Reading the interface of a minibinder against a ferredoxin subunit

The starting design is a 64-residue minibinder that lays two helices across strands and loops of its target, a non-heme iron oxygenase ferredoxin subunit from Alphaproteobacteria. All structures and binding changes here are computed predictions, not laboratory measurements.

Target sequence: MERRLPQFEHASTRICAVSDIPEDDGLKVEFPDRSPLAVWLVEDKVFVTDDTCTHGQASLTDGGMLDGFIIECGLHLGAFDIRDGRVESAPCTKPLTVYAASVLDGDVYADLVTLVEIERHHG

Starting design: MKRINQTIRLILQGFRMLRLSQTGLANAGNSREDRARYQREIRFYRAKLRQFQGRLRRLEAAAA

Computed backbone of the complex, before any changes:
């Protein structure tokens, strides 16, 4: 795996404070120029995903339930793994987008460029 | 209580989805493909209900 070119540093976006992430839910974070994000805290690790279920377009934080690493959508009861976005349960078929995230000084930062297709567009 | 309430909501939605699939099966007519789809959905939502009801029992036992 060769990764010497191009030499980009990804810009991180501040998403929220870690202290704002609920224990029993995710935190929905709204942006003016994109769809909302969901932030999850499990086993002291932070995960950032889209908040919109890929099947029925319901909010995962508004009415869903997080069980371990699996977020269950509250509309048609599909599910995703928040670690990699893979579909865990029908009727969902498209994976949930997951963003690389880090914590610095109690704040969550995420790289909002989609990891799967970045290389073809930028480089 | 929050996780108990979330689980109850999933159970209620599971019953709603089960009823919709049962109605779909009753109205499928001669379409073998539609009947097979509704039968799969019914099995799926019954399994989801068993999963959620088991979760509810565990959450309630832990809260006692």
């Amino acid at each position: 795996m060769e990764r010497r070119l191009p030499q980009f540093e990804h810009a991180s976006t501040r998403i929220c404070a870690v202290s704002d992430i609920p224990e029993d839910d995710g935190l929905k974070v709204e942006f003016p120029d994109r769809s909302p994000l969901a932030v999850w805290l499990v086993e002291d690790k932070v995960f950032v995903t889209d908040d919109t279920c890929t099947h029925g377009q319901a909010s995962l934080t508004d009415g869903g339930m997080l069980d371990g690493f699996i977020i269950e959508c509250g509309l048609h009861l599909g599910a995703f793994d928040i670690r990699d976005g893979r579909v865990e349960s029908a009727p969902c078929t498209k994976p949930l987008t997951v963003y690389a995230a880090s914590v610095l000084d109690g704040d969550v930062y995420a790289d909002l460029v989609t990891l799967v297709e970045i290389e073809r567009h930028h480089g | 209580m929050k996780r108990i309430n979330q689980t109850i909501r999933l159970i209620l939605q599971g019953f709603r989805m089960l009823r919709l699939s049962q109605t779909g099966l009753a109205n499928a007519g001669n379409s073998r493909e539609d009947r097979a789809r509704y039968q799969r959905e019914i099995r799926f939502y019954r399994a989801k209900l068993r999963q959620f009801q088991g979760r509810l029992r565990r959450l309630e036992a832990a809260a006692a």

On the binder's first helix, K2 and R3 form salt bridges with target D25 and D67, respectively, Q6 and L10 rest against target M65, and Q13 and M17 meet target L75, H76 and L77. On the second helix, F44 touches target A90, while Y45, K48 and F52 gather around target L77. Binder Q51 hydrogen-bonds to target E72, and binder R55 pairs with target D67 and E72.

Each candidate makes one or two swaps in the binder and is compared with the reference, the best design so far.

Is the L10F candidate predicted to gain or lose affinity for the target?

Result: Neither; predicted affinity is about the same, and L10 stays. Leucine touches only target M65, whereas the larger ring also reaches G63, G64, E72, C73, G74 and L77. Among other shifts, binder R3 loses its hydrogen bond to the target L66 backbone and binder R55 its salt bridge to E72, perhaps cancelling the gain.

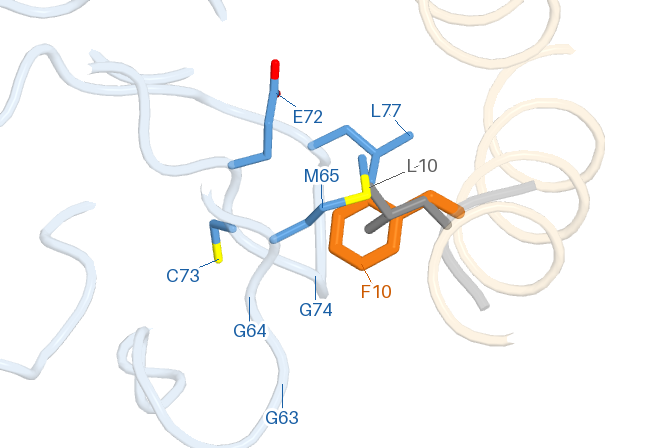
L10F, with the old side chain gray, the new one orange, and target residues including M65, E72 and L77 blue. Here and below, any dashes link polar atoms that lie close in one sampled model; the discussion ignores those that don't recur across predictions.

Does Q13L/F44Y make this a weaker binder in the prediction?

Result: Yes, it is predicted to be far weaker and is dropped. The candidate cannot be placed reliably, so its contacts are unknown. Leucine cannot supply the hydrogen bond from binder Q13 to the target L75 backbone, a plausible cost, though the hydroxyl added near target A90 may also matter.

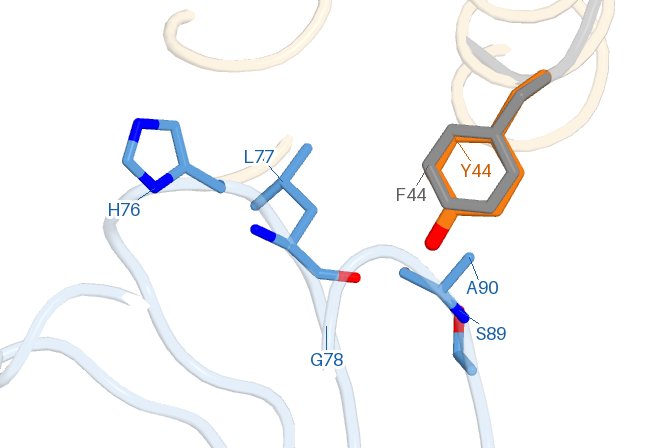
F44Y laid onto the earlier design's pose, near target L77, S89 and A90.

If the reference acquires Q6E/R55H, which way does modelled binding move?

Result: Sharply downward, by prediction, so the reference stands. No dependable bound arrangement emerges. Histidine is shorter than arginine and mostly uncharged, probably a poor partner for target D67 and E72. Glutamate at binder position 6 also brings negative charge toward an acidic surface, so either swap could be responsible.

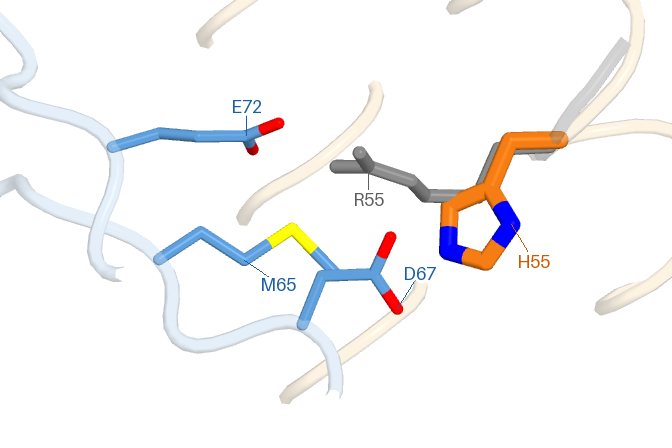
R55H overlaid on the earlier design's pose, with target M65, D67 and E72.

Relative to the reference, does K2Y/R55K lose or gain computed affinity?

Result: It loses computed affinity and is set aside. Its placement is uncertain, but tyrosine lacks the charge that pairs binder K2 with target D25. Lysine at position 55 stays positive, yet may not span target D67 and E72 as arginine's broad guanidinium group does.

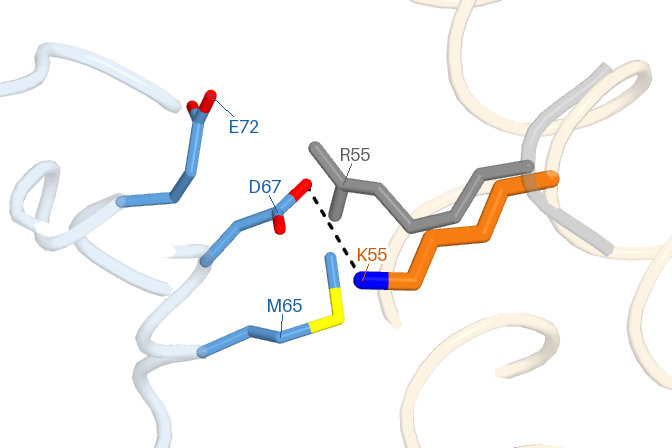
R55K beside target M65, D67 and E72.

After F44W/F52Y, how well is the binder expected to bind?

Result: Better than before, by prediction, and this candidate becomes the reference. Where binder F44 touches only target A90, the larger tryptophan covers L77, S89, A90 and P91. Binder Y52 only grazes target E72 and L77, where F52 rests firmly on L77, and binder Q51 loses its hydrogen bond to E72. Broader coverage by tryptophan is a plausible explanation, but neither swap is tested alone.

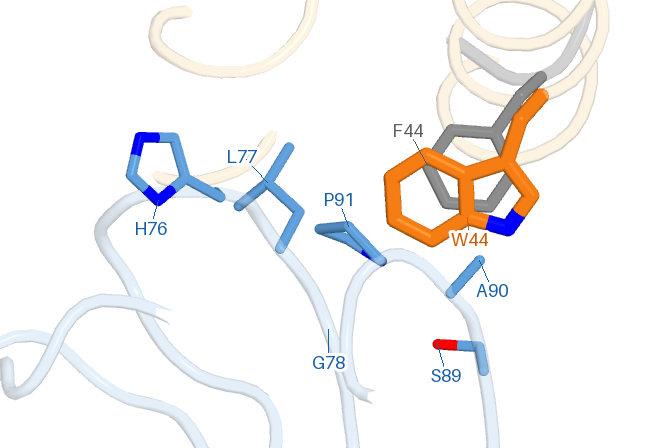
F44W among target residues including L77, S89, A90 and P91.

Might the M17L candidate be expected to bind the target more poorly?

Result: No; it is predicted to bind better, and M17L joins the reference. On the first helix, leucine keeps methionine's contact with target H76 and adds L77, while binder Q51 regains its hydrogen bond to target E72. The branched hydrophobic side chain probably fits this patch more snugly.

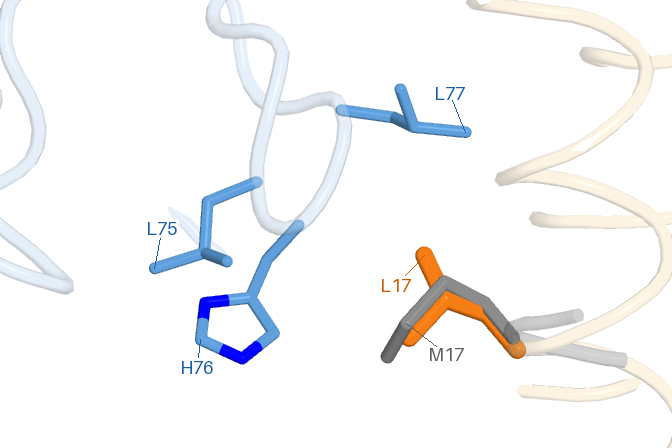
M17L next to target L75, H76 and L77.

Does the R3N/L10Y candidate gain or lose predicted affinity?

Result: It loses a great deal of predicted affinity and is discarded. Its position on the target is unresolved. Asparagine is uncharged, so it cannot replace the salt bridge from binder R3 to target D67, and it may be too short to reach the L66 backbone. Tyrosine adds bulk and a hydroxyl beside target M65, another possible burden.

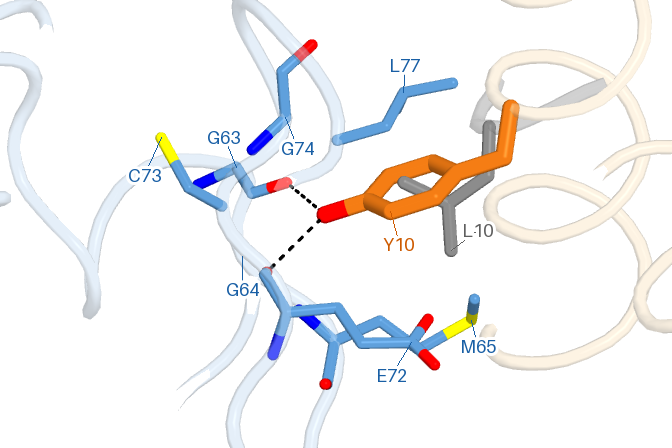
L10Y with target residues including M65, E72 and L77.

Would K2N/R55K make the modelled binder a weaker one?

Result: Yes, far weaker in the prediction, and neither swap is kept. Binder N2 has no lasting hold on the target, giving up the salt bridge to D25. Binder K55 still pairs with target D67 but no longer with E72, and binder R3 loses its own bridge to D67. Binder K48 and Y52 pick up target E72, apparently too little to repair the charge network.

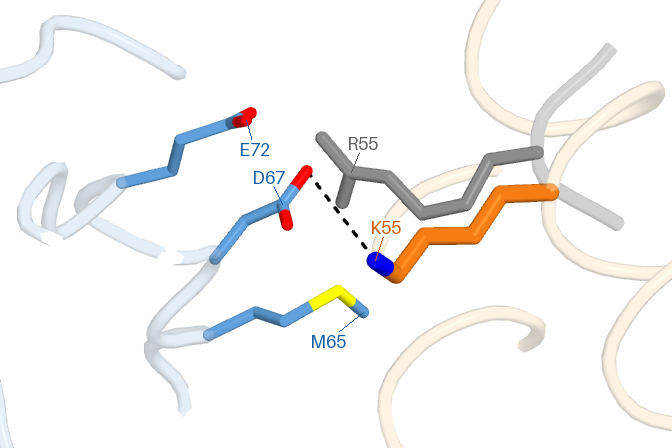
R55K with target M65, D67 and E72.

Suppose the reference takes on Q6K: in which direction does predicted binding go?

Result: Probably nowhere; the prediction stays about flat, and Q6 remains. Lysine keeps glutamine's contact with target M65 and adds a salt bridge to D25. That aspartate already pairs with binder K2, so a second positive partner may offer little.

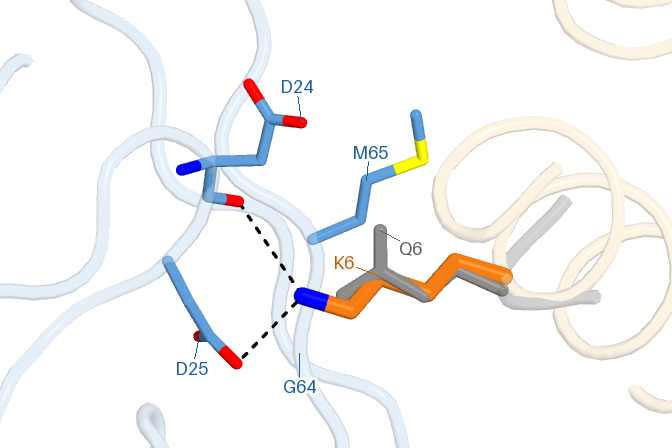
Q6K near target D24, D25, G64 and M65.

Against the present reference, with its L17, W44 and Y52, does L10F lose or gain modelled affinity?

Result: Neither gain nor loss is predicted, so leucine stays. The ring again extends beyond target M65, reaching G64, E72, C73, G74 and L77. Meanwhile binder R3 loses its hold on target M65 and its salt bridge to D67, and binder Y52 shifts from target L77 to M65. The extra bulk seems to trade one set of contacts for another.

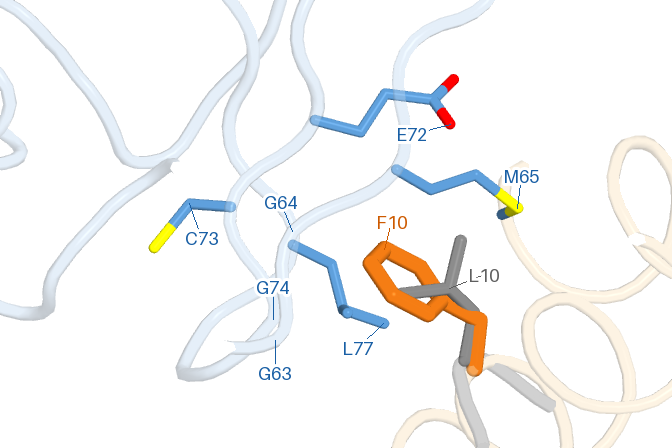
L10F amid target residues including G64, M65, G74 and L77.

With L10T/L17F in place, how well is the design predicted to bind?

Result: Far less well than before, in the computation, and the reference is unchanged. No trustworthy complex is available to inspect. Threonine offers target M65 less hydrophobic surface than leucine, while phenylalanine may crowd target H76 and L77. These effects cannot be separated.

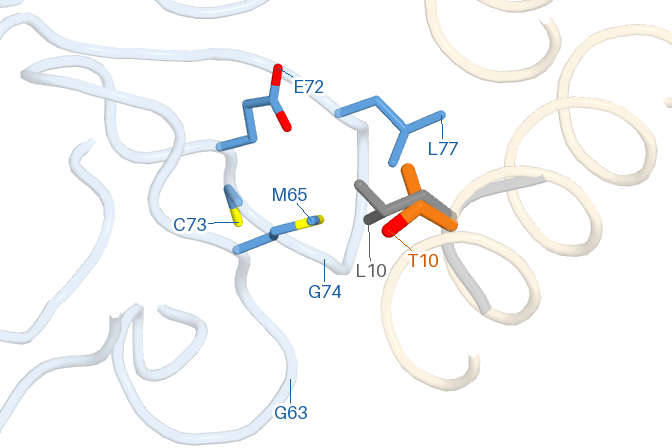
L10T laid onto the earlier design's pose, near target M65, E72 and L77.

Should poorer binding be expected from G14A/K48Y?

Result: No; predicted binding improves, and both swaps enter the reference. Binder K48 hydrogen-bonds to target S89 and the backbones of L77 and A90. Tyrosine keeps only the A90 bond but lies against both L77 and S89, so its ring may suit this surface better. Binder A14, like the glycine it replaces, only brushes target L77, but alanine may steady the first helix. Either swap could supply the gain.

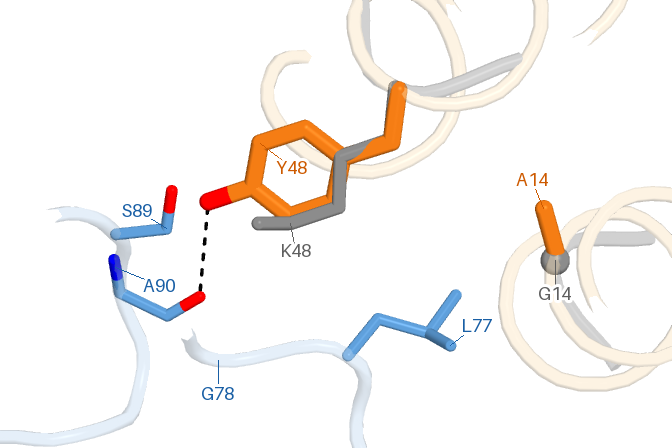
K48Y and G14A with target L77, G78, S89 and A90.

Is L10F/N30R computed to gain or lose affinity?

Result: It loses heavily in computed affinity and is not kept. Binder F10 again spreads from target M65 onto its neighbours, while loop position 30 stays clear of the target before and after. Binder Y48 gives up its contact with target S89 and its bond to A90. Both Y48 and Y52 now hydrogen-bond to target E72, which loses its bond to binder Q51. This rearrangement may be the cost.

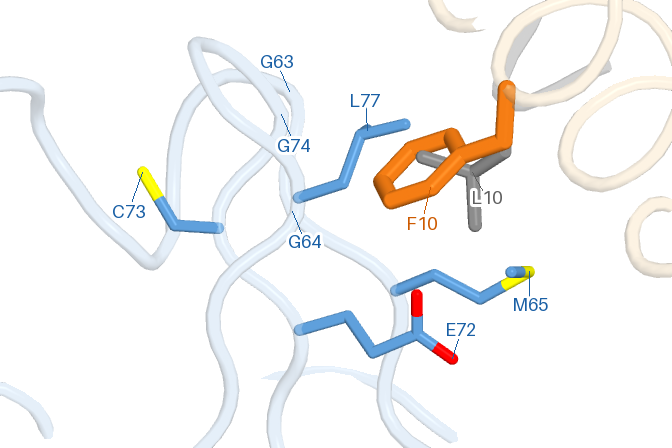
L10F facing target residues including M65, E72 and L77.

Does Q6K/A47G weaken the binder's predicted hold on the target?

Result: The predicted hold is no weaker, just about equivalent, and the reference stays. Binder K6 keeps touching target M65 and gains a salt bridge to D25, but binder K2 loses its own, which looks like an even exchange. Position 47, on the second helix, makes no persistent target contact as alanine or glycine.

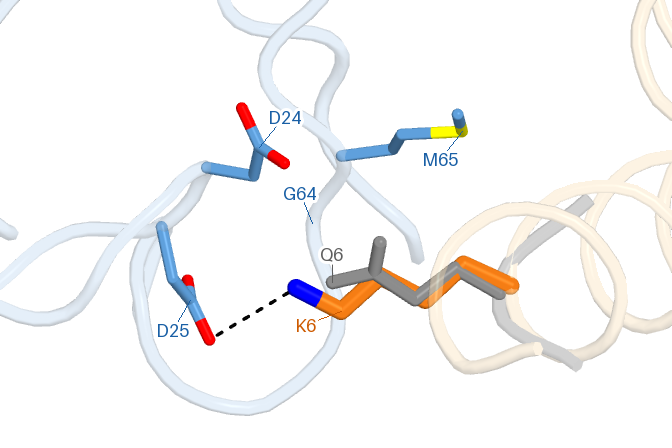
Q6K alongside target D24, D25, G64 and M65.

Were the reference to acquire L10F/A36R, where would computed binding move?

Result: Steeply downward, by prediction, so both swaps are dropped. Position 36, on the second helix, does not engage the target in either form. Binder F10 makes its wider set of contacts, and Y48 again leaves target S89 and A90 for E72, with Y52 and Q51 shifting as before. The same disturbance with a different companion swap casts suspicion on L10F.

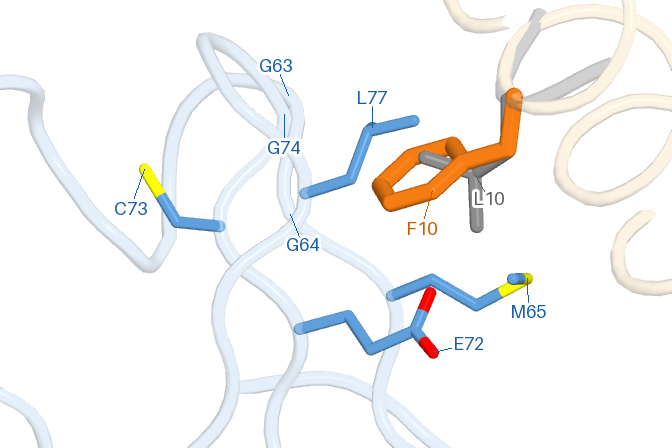
L10F with target residues including G63, M65, E72 and L77.

Compared with the reference, is Y52N/R55E expected to lose or gain affinity?

Result: A large loss is predicted, and the candidate is rejected. It finds no well-defined seat on the target. Glutamate puts negative charge where binder R55 pairs with target D67 and E72, so repulsion is likely. The small, polar asparagine may also forfeit binder Y52's contact with target L77.

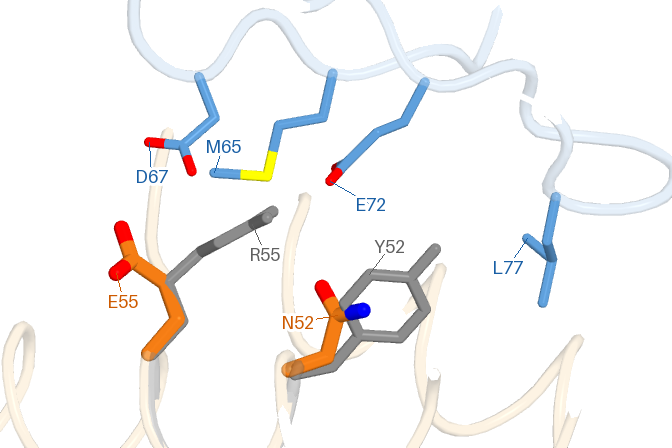
R55E and Y52N overlaid on the earlier design's pose, with target M65, D67, E72 and L77.

After N30R alone, how well does the modelled binder bind?

Result: About as well as before, by prediction, and N30 stays. Neither side chain at this loop position holds on to the target. This suggests that the loss with L10F/N30R comes from phenylalanine or from the pairing. L10F may be tolerated earlier but not once A14 and Y48 are present, although it is never tried alone in that setting.

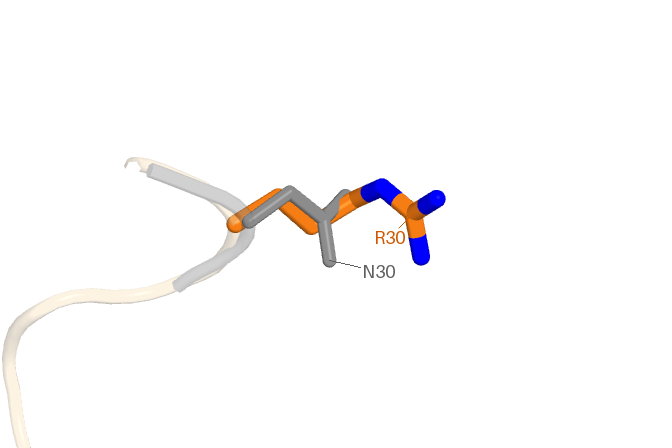
N30R, with no target residue close enough to be drawn.

The best design overall carries G14A/M17L/F44W/K48Y/F52Y. It is predicted to bind far better than the starting design, and its interface is modelled with confidence.

Final design: MKRINQTIRLILQAFRLLRLSQTGLANAGNSREDRARYQREIRWYRAYLRQYQGRLRRLEAAAA

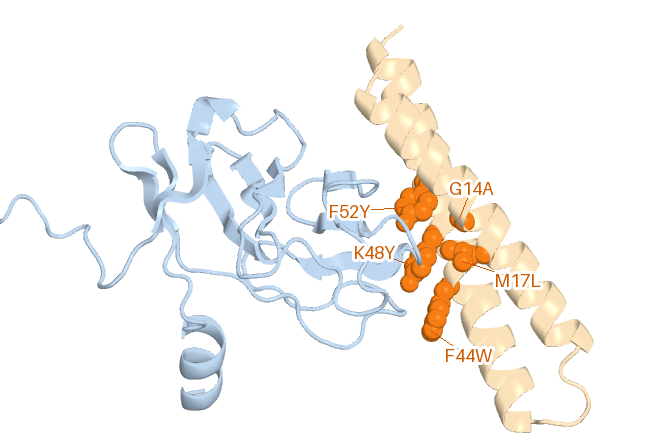
The whole final complex, with the target pale blue, the binder pale orange and side chains that differ from the start as orange spheres.

The predictions favor a binder that surrounds target L77 and the nearby loop with hydrophobic and aromatic side chains. Leucine at binder position 17, against target H76 and L77, is the only gain traced to a single swap. Binder W44 over target A90 and P91, Y48 against L77 and S89, Y52 against L77, and the helix-friendly A14 all arrive in favorable pairs. Binder Q13, Y45 and Y48 anchor this patch with hydrogen bonds to the target backbone at L75, H76 and A90, respectively.

Along the target's acidic edge, the predictions favor positive charge: binder K2 for target D25, R3 for D67, and R55 for both D67 and E72, with Q51 adding a hydrogen bond to E72. Every candidate that replaces K2, R3, Q13 or R55 fares worse, though always with two swaps at once. Beside target M65, leucine at binder position 10 and glutamine or lysine at position 6 suffice. The predictions argue against acidic side chains facing that edge, and against extra bulk at position 10, where new contacts come at the expense of existing ones.